# Fitting a two-helix binder to a chemotaxis protein

The starting design is a 94-residue minibinder whose two helices lie along a largely helical target, a methyl-accepting chemotaxis protein from Selenomonas, or possibly one domain of it.

Target sequence: MTASHTPSQKEHVGEGVKQVNQAGEQFDRIAGVVSELTEKMDAILKSTEGIKADSERMVSSVKAVQKISNAVHSEAENVSAVSEQQAASMQEIAASSQTLAQLAQDLQRIVGGFKL

Starting design: SDDEEEIEKILEKIKAQAEILIKKLKQALEQSEKNIKSIRRMIKILEEYKEEVDGEEKEAVEENLEILKKLVKKYEKNAELLSEMIDLLKELID

The two are predicted to dock like this:
Amino acid sequence: MTASHTPSQKEHVGEGVKQVNQAGEQFDRIAGVVSELTEKMDAILKSTEGIKADSERMVSSVKAVQKISNAVHSEAENVSAVSEQQAASMQEIAASSQTLAQLAQDLQRIVGGFKL
Amino acid sequence: SDDEEEIEKILEKIKAQAEILIKKLKQALEQSEKNIKSIRRMIKILEEYKEEVDGEEKEAVEENLEILKKLVKKYEKNAELLSEMIDLLKELID
């Protein structure tokens, strides 16, 4: 005769199911955040490429304005330099987001491995 | 159990990675804010100069102002997106 669970054994089983459900909810939250980060990163990268092109056109156009060109040209060069730094930062953010996505996948495998 | 311990370990790594991302995103937000300040300074300079010039020089100033106003909007949008990403990650670790 298979013994029914004692009260202590029933509590452990109920806690295990609850913990799996909570891990599944965390996977969904993390996956949602990663998806939103990806969309926003794509928008920023596209914007940054447009900014780079506009900054280069600005530098060329400012050279035609002789009297103030040094001050505006210096600021345009600063914008270009900071834009390059931001592109590098976005690449680092993309790499870190890939690590976060891998961790979410690891969680999904563990949660998906639970079969009730 | 071993499975529960493994889940907690992964969640700790996810929190650590989210904190790293928040730091990097704050740096990128600062970069956007620096460029917004620089572009607004250029706009101010050119709007004052526009009142002193005519003809082809005034047209060149107006063309530069159009470019700068587009650039500041793009950086303001980037700053908004970066701030939203920071908020999403802060929610994740709380």

The binder's first helix runs from target Phe114 past Leu100 and Gln86 to the loop around Val65. Its second returns along target Met58, Ile51 and Ile44 to Ile30. All structures and changes in binding here are computed, not measured. Each round edits the incumbent, the best design so far.

## Round 1: E4I+I10V

Is E4I+I10V harmful or helpful? Neither, the prediction suggests.

Near the binder's N-terminus, Ile4 keeps the glutamate's contact with target Gln19 and adds Gly16. The shorter Val10 retains target Leu107 but lets go of Asp106 and Ile110. Either these changes offset each other or this end is forgiving. The incumbent stays.

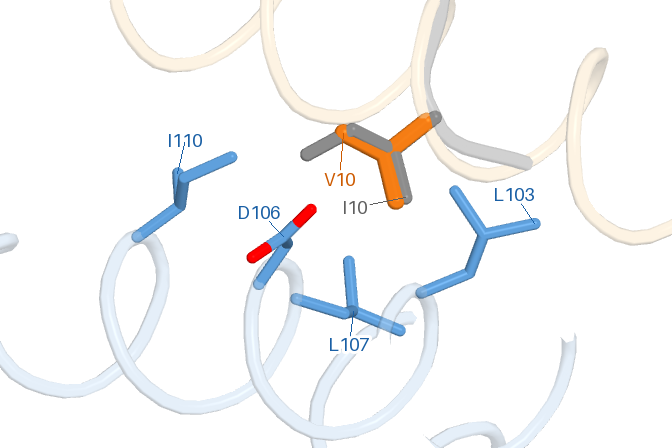
I10V beside target Leu103, Asp106, Leu107 and Ile110, with the old side chain gray, the new one orange and target residues blue. Only one of the repeated predictions is pictured each time, with dashes for its possible hydrogen bonds; the text goes by what most predictions agree on, which may be fewer bonds.

## Round 2: N35H+E84D

How does N35H+E84D rate as a change to binding? Most likely harmful, by the prediction.

In the incumbent, binder Asn35 rests against target Val79 and Val82 and hydrogen-bonds to Ser83, while binder Glu84 forms a salt bridge with target Lys40. Histidine may be too bulky or aspartate too short, but the variant cannot be placed reliably, so its contacts offer no explanation. Both edits are dropped.

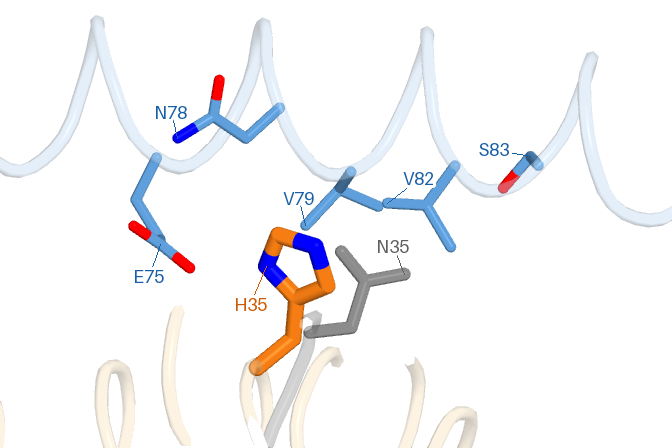
N35H near target Val79, Val82 and Ser83.

## Round 3: A60K+K74R

True or false: the A60K+K74R variant and the incumbent bind about equally? False; the variant is predicted to bind better.

On the second helix, Ala60 only grazes target Val65, whereas Lys60 reaches the backbone of target Ala64 with a hydrogen bond. Arg74 preserves the lysine's salt bridge to target Asp54 and its packing on Ile51, and adds Gly50. Binder Glu57 also gains a hydrogen bond to the backbone of target Gln66. Longer reach plausibly helps, though the credit cannot be divided. Both edits enter the incumbent.

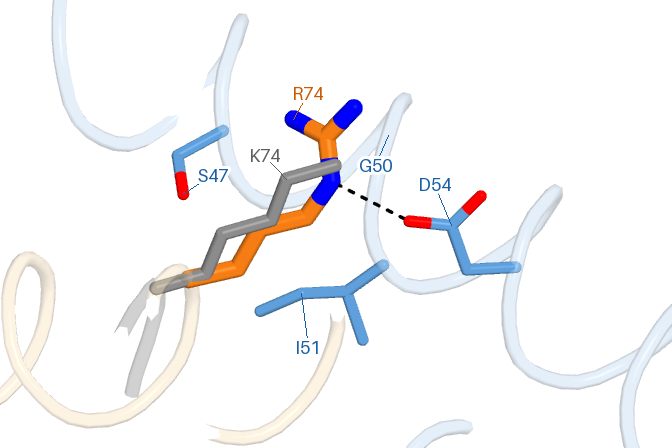
K74R beside target Gly50, Ile51 and Asp54.

## Round 4: L11V+N35S

Does L11V+N35S send binding up, down or leave it flat? Flat, as modelled.

Binder Leu11 is already marginal, and valine merely brushes target Gln26. Ser35 gives up the asparagine's packing on target Val79 and Val82 and its hydrogen bond, which in this incumbent goes to the Val79 backbone. New hydrogen bonds elsewhere, including binder Gln31 to target Ser89, may compensate. Neither edit is kept.

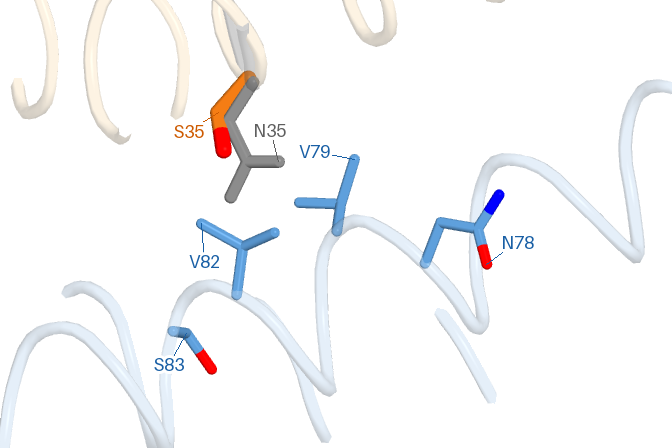
N35S near target Val79, Val82 and Ser83.

## Round 5: S38M+E57D

Would S38M+E57D count as affinity-maturing? No, it erodes predicted affinity sharply.

Met38 trades the serine's hydrogen bond to target Glu75 for packing on Glu75, Asn78 and Val79. Binder Glu57 lies against the target loop, hydrogen-bonding to the backbone of Gln66 and Lys67, but Asp57 makes no lasting contact. The charge is unchanged, so reach may be what the loop requires, though Met38 could share the blame. The incumbent stands.

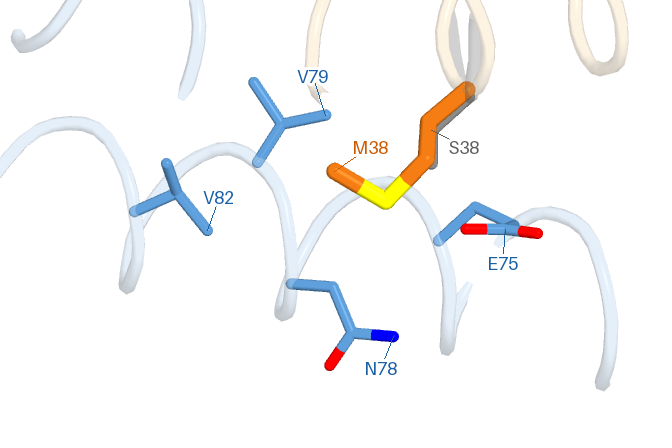
S38M beside target Glu75, Asn78 and Val79.

## Round 6: L21M+E91F

Does L21M+E91F help or harm? It harms predicted binding.

Binder Leu21 packs against target Ile93, Ser96 and Leu100, while Met21 touches only Ser96 and Ser97. Near the binder's C-terminus, Phe91 replaces a loosely engaged glutamate, packing on target Arg29 and hydrogen-bonding to it through its own backbone. Lost hydrophobic contact at position 21 may outweigh that gain. The pair is discarded.

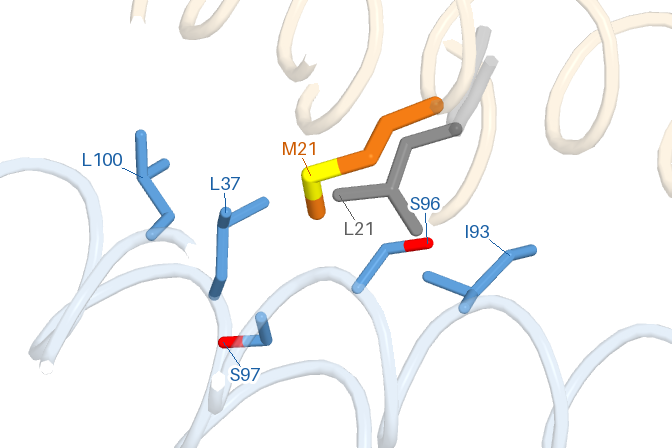
L21M among target Ile93, Ser96, Ser97 and Leu100.

## Round 7: L81V+L88K

What rating does L81V+L88K earn? Harmful to binding, according to the model.

Late in the second helix, Val81 still meets target Lys40 and Ile44, as leucine does. Lys88 gains a salt bridge to target Glu36 but loses the leucine's packing on Lys40. Valine's weaker helix preference, or a positive charge near target Lys40, could be responsible; the contacts do not settle it. Both leucines stay.

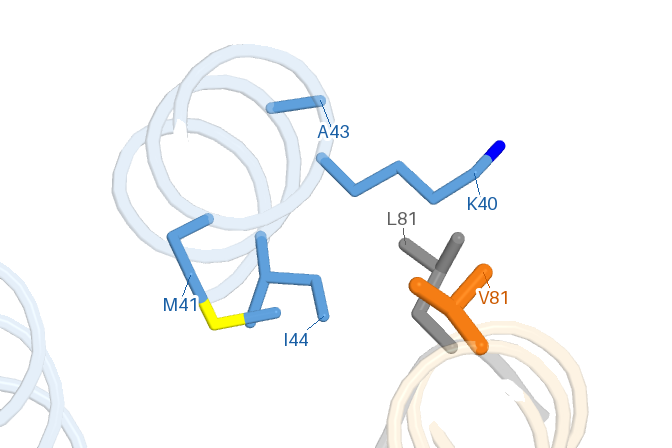
L81V beside target Lys40 and Ile44.

## Round 8: A28E+E57L

The A28E+E57L variant binds about as well as the incumbent: true or false? False; its computed binding is worse.

Midway along the first helix, Glu28 keeps the alanine's backbone hydrogen bond to target Gln86, adds side-chain bonds to Gln86 and Ser89, and packs on Met90. Leu57, however, only skims target Val65 and Ile68, and its side chain cannot hydrogen-bond to the loop. A second setback involving Glu57 suggests that it matters, though neither round isolates it. Nothing carries forward.

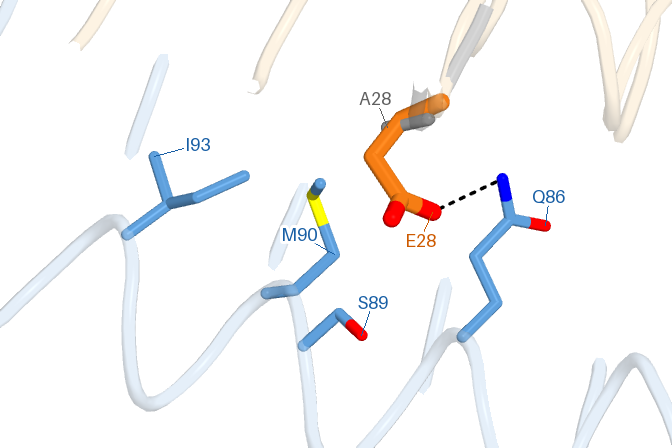
A28E beside target Gln86, Ser89 and Met90.

## Round 9: N64L+K70R

Up, down or flat: where does N64L+K70R take binding? Far up, in the prediction.

Binder Asn64 hydrogen-bonds to target Ser61 and the backbone of Val62. Leu64 forfeits those bonds but packs on both residues and on Met58, suggesting that this patch suits a hydrophobic side chain. Arg70 adds a salt bridge to target Asp54, which the lysine only touches, although it too sits near the like-charged target Arg57. Either edit could drive the gain, and both join the incumbent.

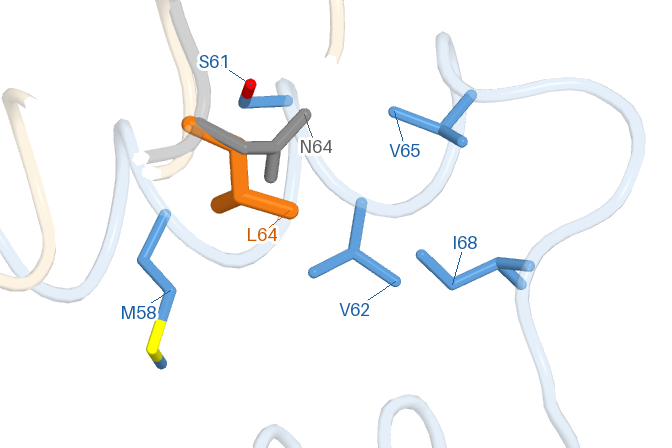
N64L against target Met58, Ser61 and Val62.

## Round 10: Q31M+L88H

Does Q31M+L88H mature affinity? No, predicted affinity stays level.

Met31 covers target Val82, Gln85 and Gln86 just as the glutamine does, and His88 matches the leucine's packing on target Glu36 and Lys40. Both positions appear to accept different chemistry that covers the same surface. The incumbent is unchanged.

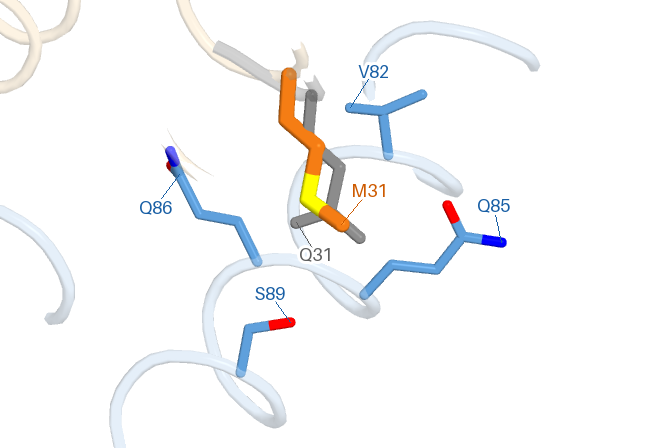
Q31M beside target Val82, Gln85 and Gln86.

## Round 11: N35L+L64E

Is N35L+L64E helpful or harmful? Very harmful, the modelling indicates.

Leu35 keeps the packing on target Val79 and Val82 but loses the asparagine's hydrogen bond. Glu64 still contacts target Met58, Ser61 and Val62, and even hydrogen-bonds to Ser61. Burying a charge beside methionine and valine is a plausible cost, particularly since losing Asn35's bond is tolerated in round 4. Leu35 may still contribute, and neither edit survives.

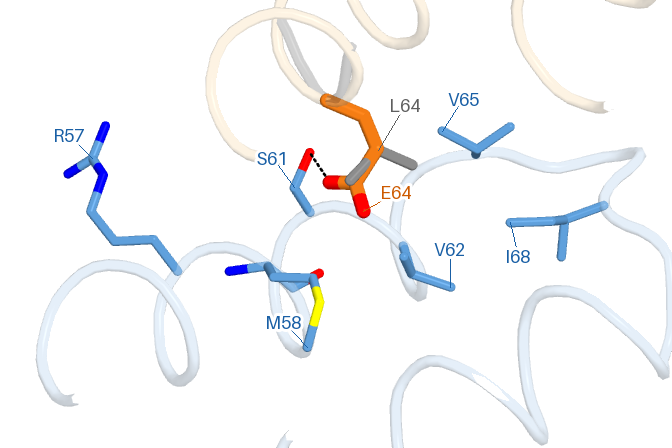
L64E against target Met58, Ser61 and Val62.

## Round 12: I7V+L64W

How should I7V+L64W be rated? Severely harmful to predicted binding.

Val7 holds target Leu107 and Ile110 but falls short of Phe114, which the isoleucine reaches. Trp64 hydrogen-bonds to target Ser61, keeps Val62 and extends to Val72, yet leaves Met58. Binder Glu57 meanwhile loses its bond to the backbone of target Gln66. The large ring may disturb the fit beside the loop, though Val7's share is unknown. The incumbent holds.

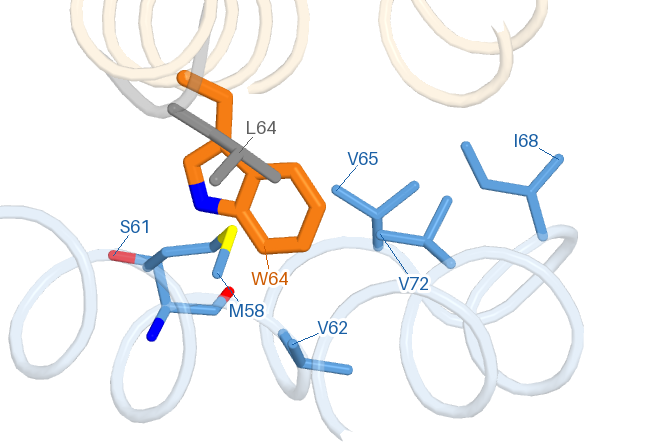
L64W among target Met58, Ser61, Val62 and Val72.

## Round 13: Q31T+Y75Q

True or false: Q31T+Y75Q leaves binding about where it is? True, as far as the prediction goes.

The shorter Thr31 retains only target Gln86, releasing Val82 and Gln85. On the second helix, Gln75 packs on target Ile51 as the tyrosine does, and hydrogen-bonds to Gln86 in place of Ser83. The aromatic ring seems dispensable in this combination. Neither edit is adopted.

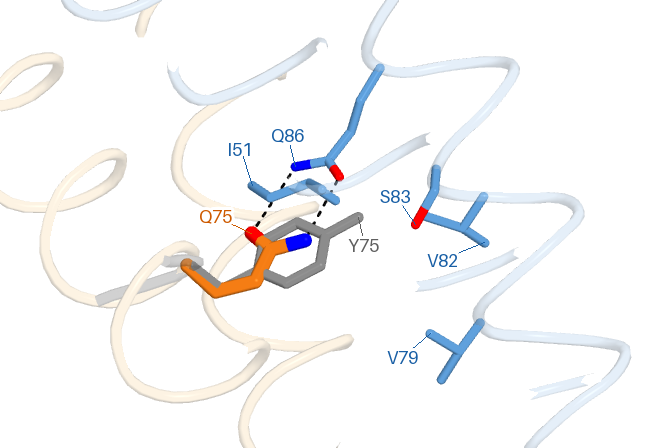
Y75Q near target Ile51, Ser83 and Gln86.

## Round 14: I39K+L71R

Does binding go up, go down or stay flat with I39K+L71R? The computed value goes steeply down.

Lys39 abandons the isoleucine's packing on target Val79 for a salt bridge with Glu75. Binder Leu71 sits against target Ile51, Asp54 and Met58; Arg71 keeps Ile51 and reaches Val79 but loses the other two. Both edits put charge where hydrocarbon packs, which the new salt bridge apparently cannot repay. Both are set aside.

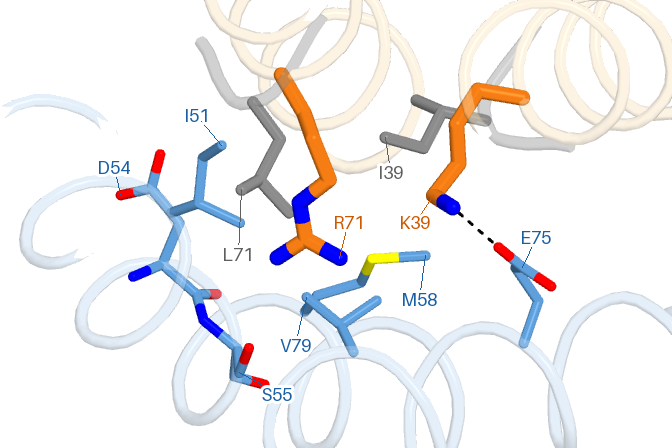
L71R and I39K among target Ile51, Asp54, Met58, Glu75 and Val79.

## Round 15: I67V+L71S

Is I67V+L71S an affinity-maturing change? No, expected affinity falls a long way.

These positions lie a turn apart on the second helix. Val67 keeps target Asp54 and Met58 but loses Arg57. Ser71 loses target Ile51 and scarcely reaches Asp54 or Met58. Shrinking both probably leaves this patch underfilled, and together with round 14 this points to Leu71 as important. The incumbent remains.

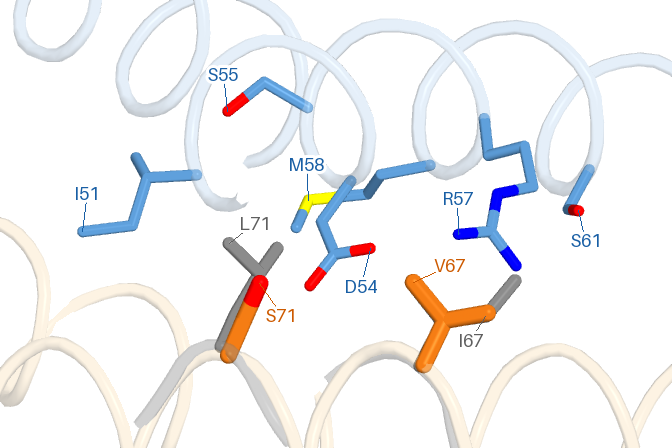
I67V and L71S facing target Ile51, Asp54, Arg57 and Met58.

## Round 16: Q17S+R41K

Is Q17S+R41K a help or a harm? Neither, on the computed evidence.

On the first helix, Gln17 packs on target Thr99 and Leu103, which Ser17 only brushes. Lys41 preserves the arginine's salt bridge to target Glu75. The glutamine's packing seems to matter little, and either positive side chain appears to serve. The edits are not retained.

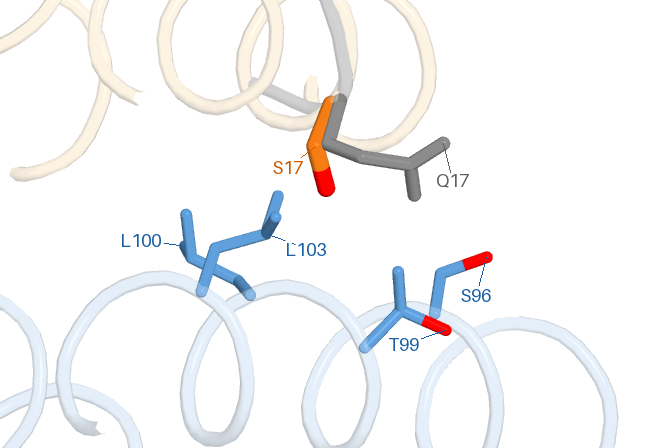
Q17S near target Ser96, Thr99, Leu100 and Leu103.

## What this target wants from a binder

The best design is round 9's, carrying A60K+N64L+K70R+K74R, and it is predicted to bind far better than the start.

Final design: SDDEEEIEKILEKIKAQAEILIKKLKQALEQSEKNIKSIRRMIKILEEYKEEVDGEEKEKVEELLEILKRLVKRYEKNAELLSEMIDLLKELID

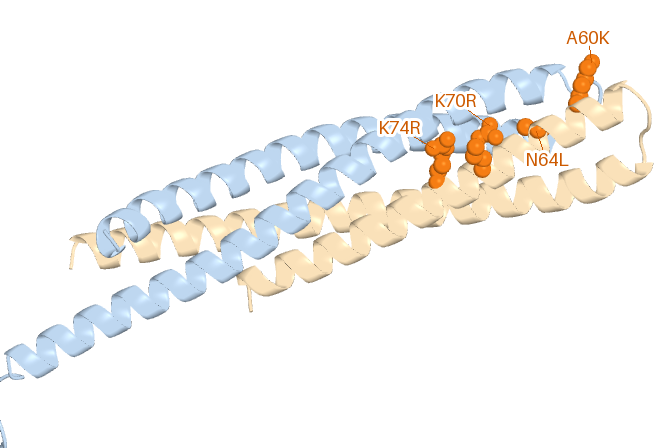
The final complex, with the target pale blue, the binder pale orange and side chains that differ from the start as orange spheres.

Because edits come in pairs, each position's role is an inference. The predictions favor medium-sized aliphatic side chains at binder positions 64, 67 and 71, covering the target from Ile51 through Met58 to Val62. Alongside these they favor arginines at binder 70 and 74 for target Asp54, Lys60 for the backbone of target Ala64, and Glu57 for the backbone of the target loop.

They also favor keeping binder Ile7, Leu21, Ile39 and Leu81 against hydrophobic partners, Ser38 and a positive residue at 41 beside target Glu75, and Glu84 beside target Lys40. Binder positions 4, 10, 11, 17, 31 and 75 look more tolerant, and position 35 accepts asparagine or serine.

The changes to avoid, as modelled, are charge or a bulky ring at binder 64, a charged or small polar residue at 71, and a shorter or nonpolar residue at 57. A new salt bridge or hydrogen bond is no guarantee of predicted gain, especially when it costs hydrophobic packing.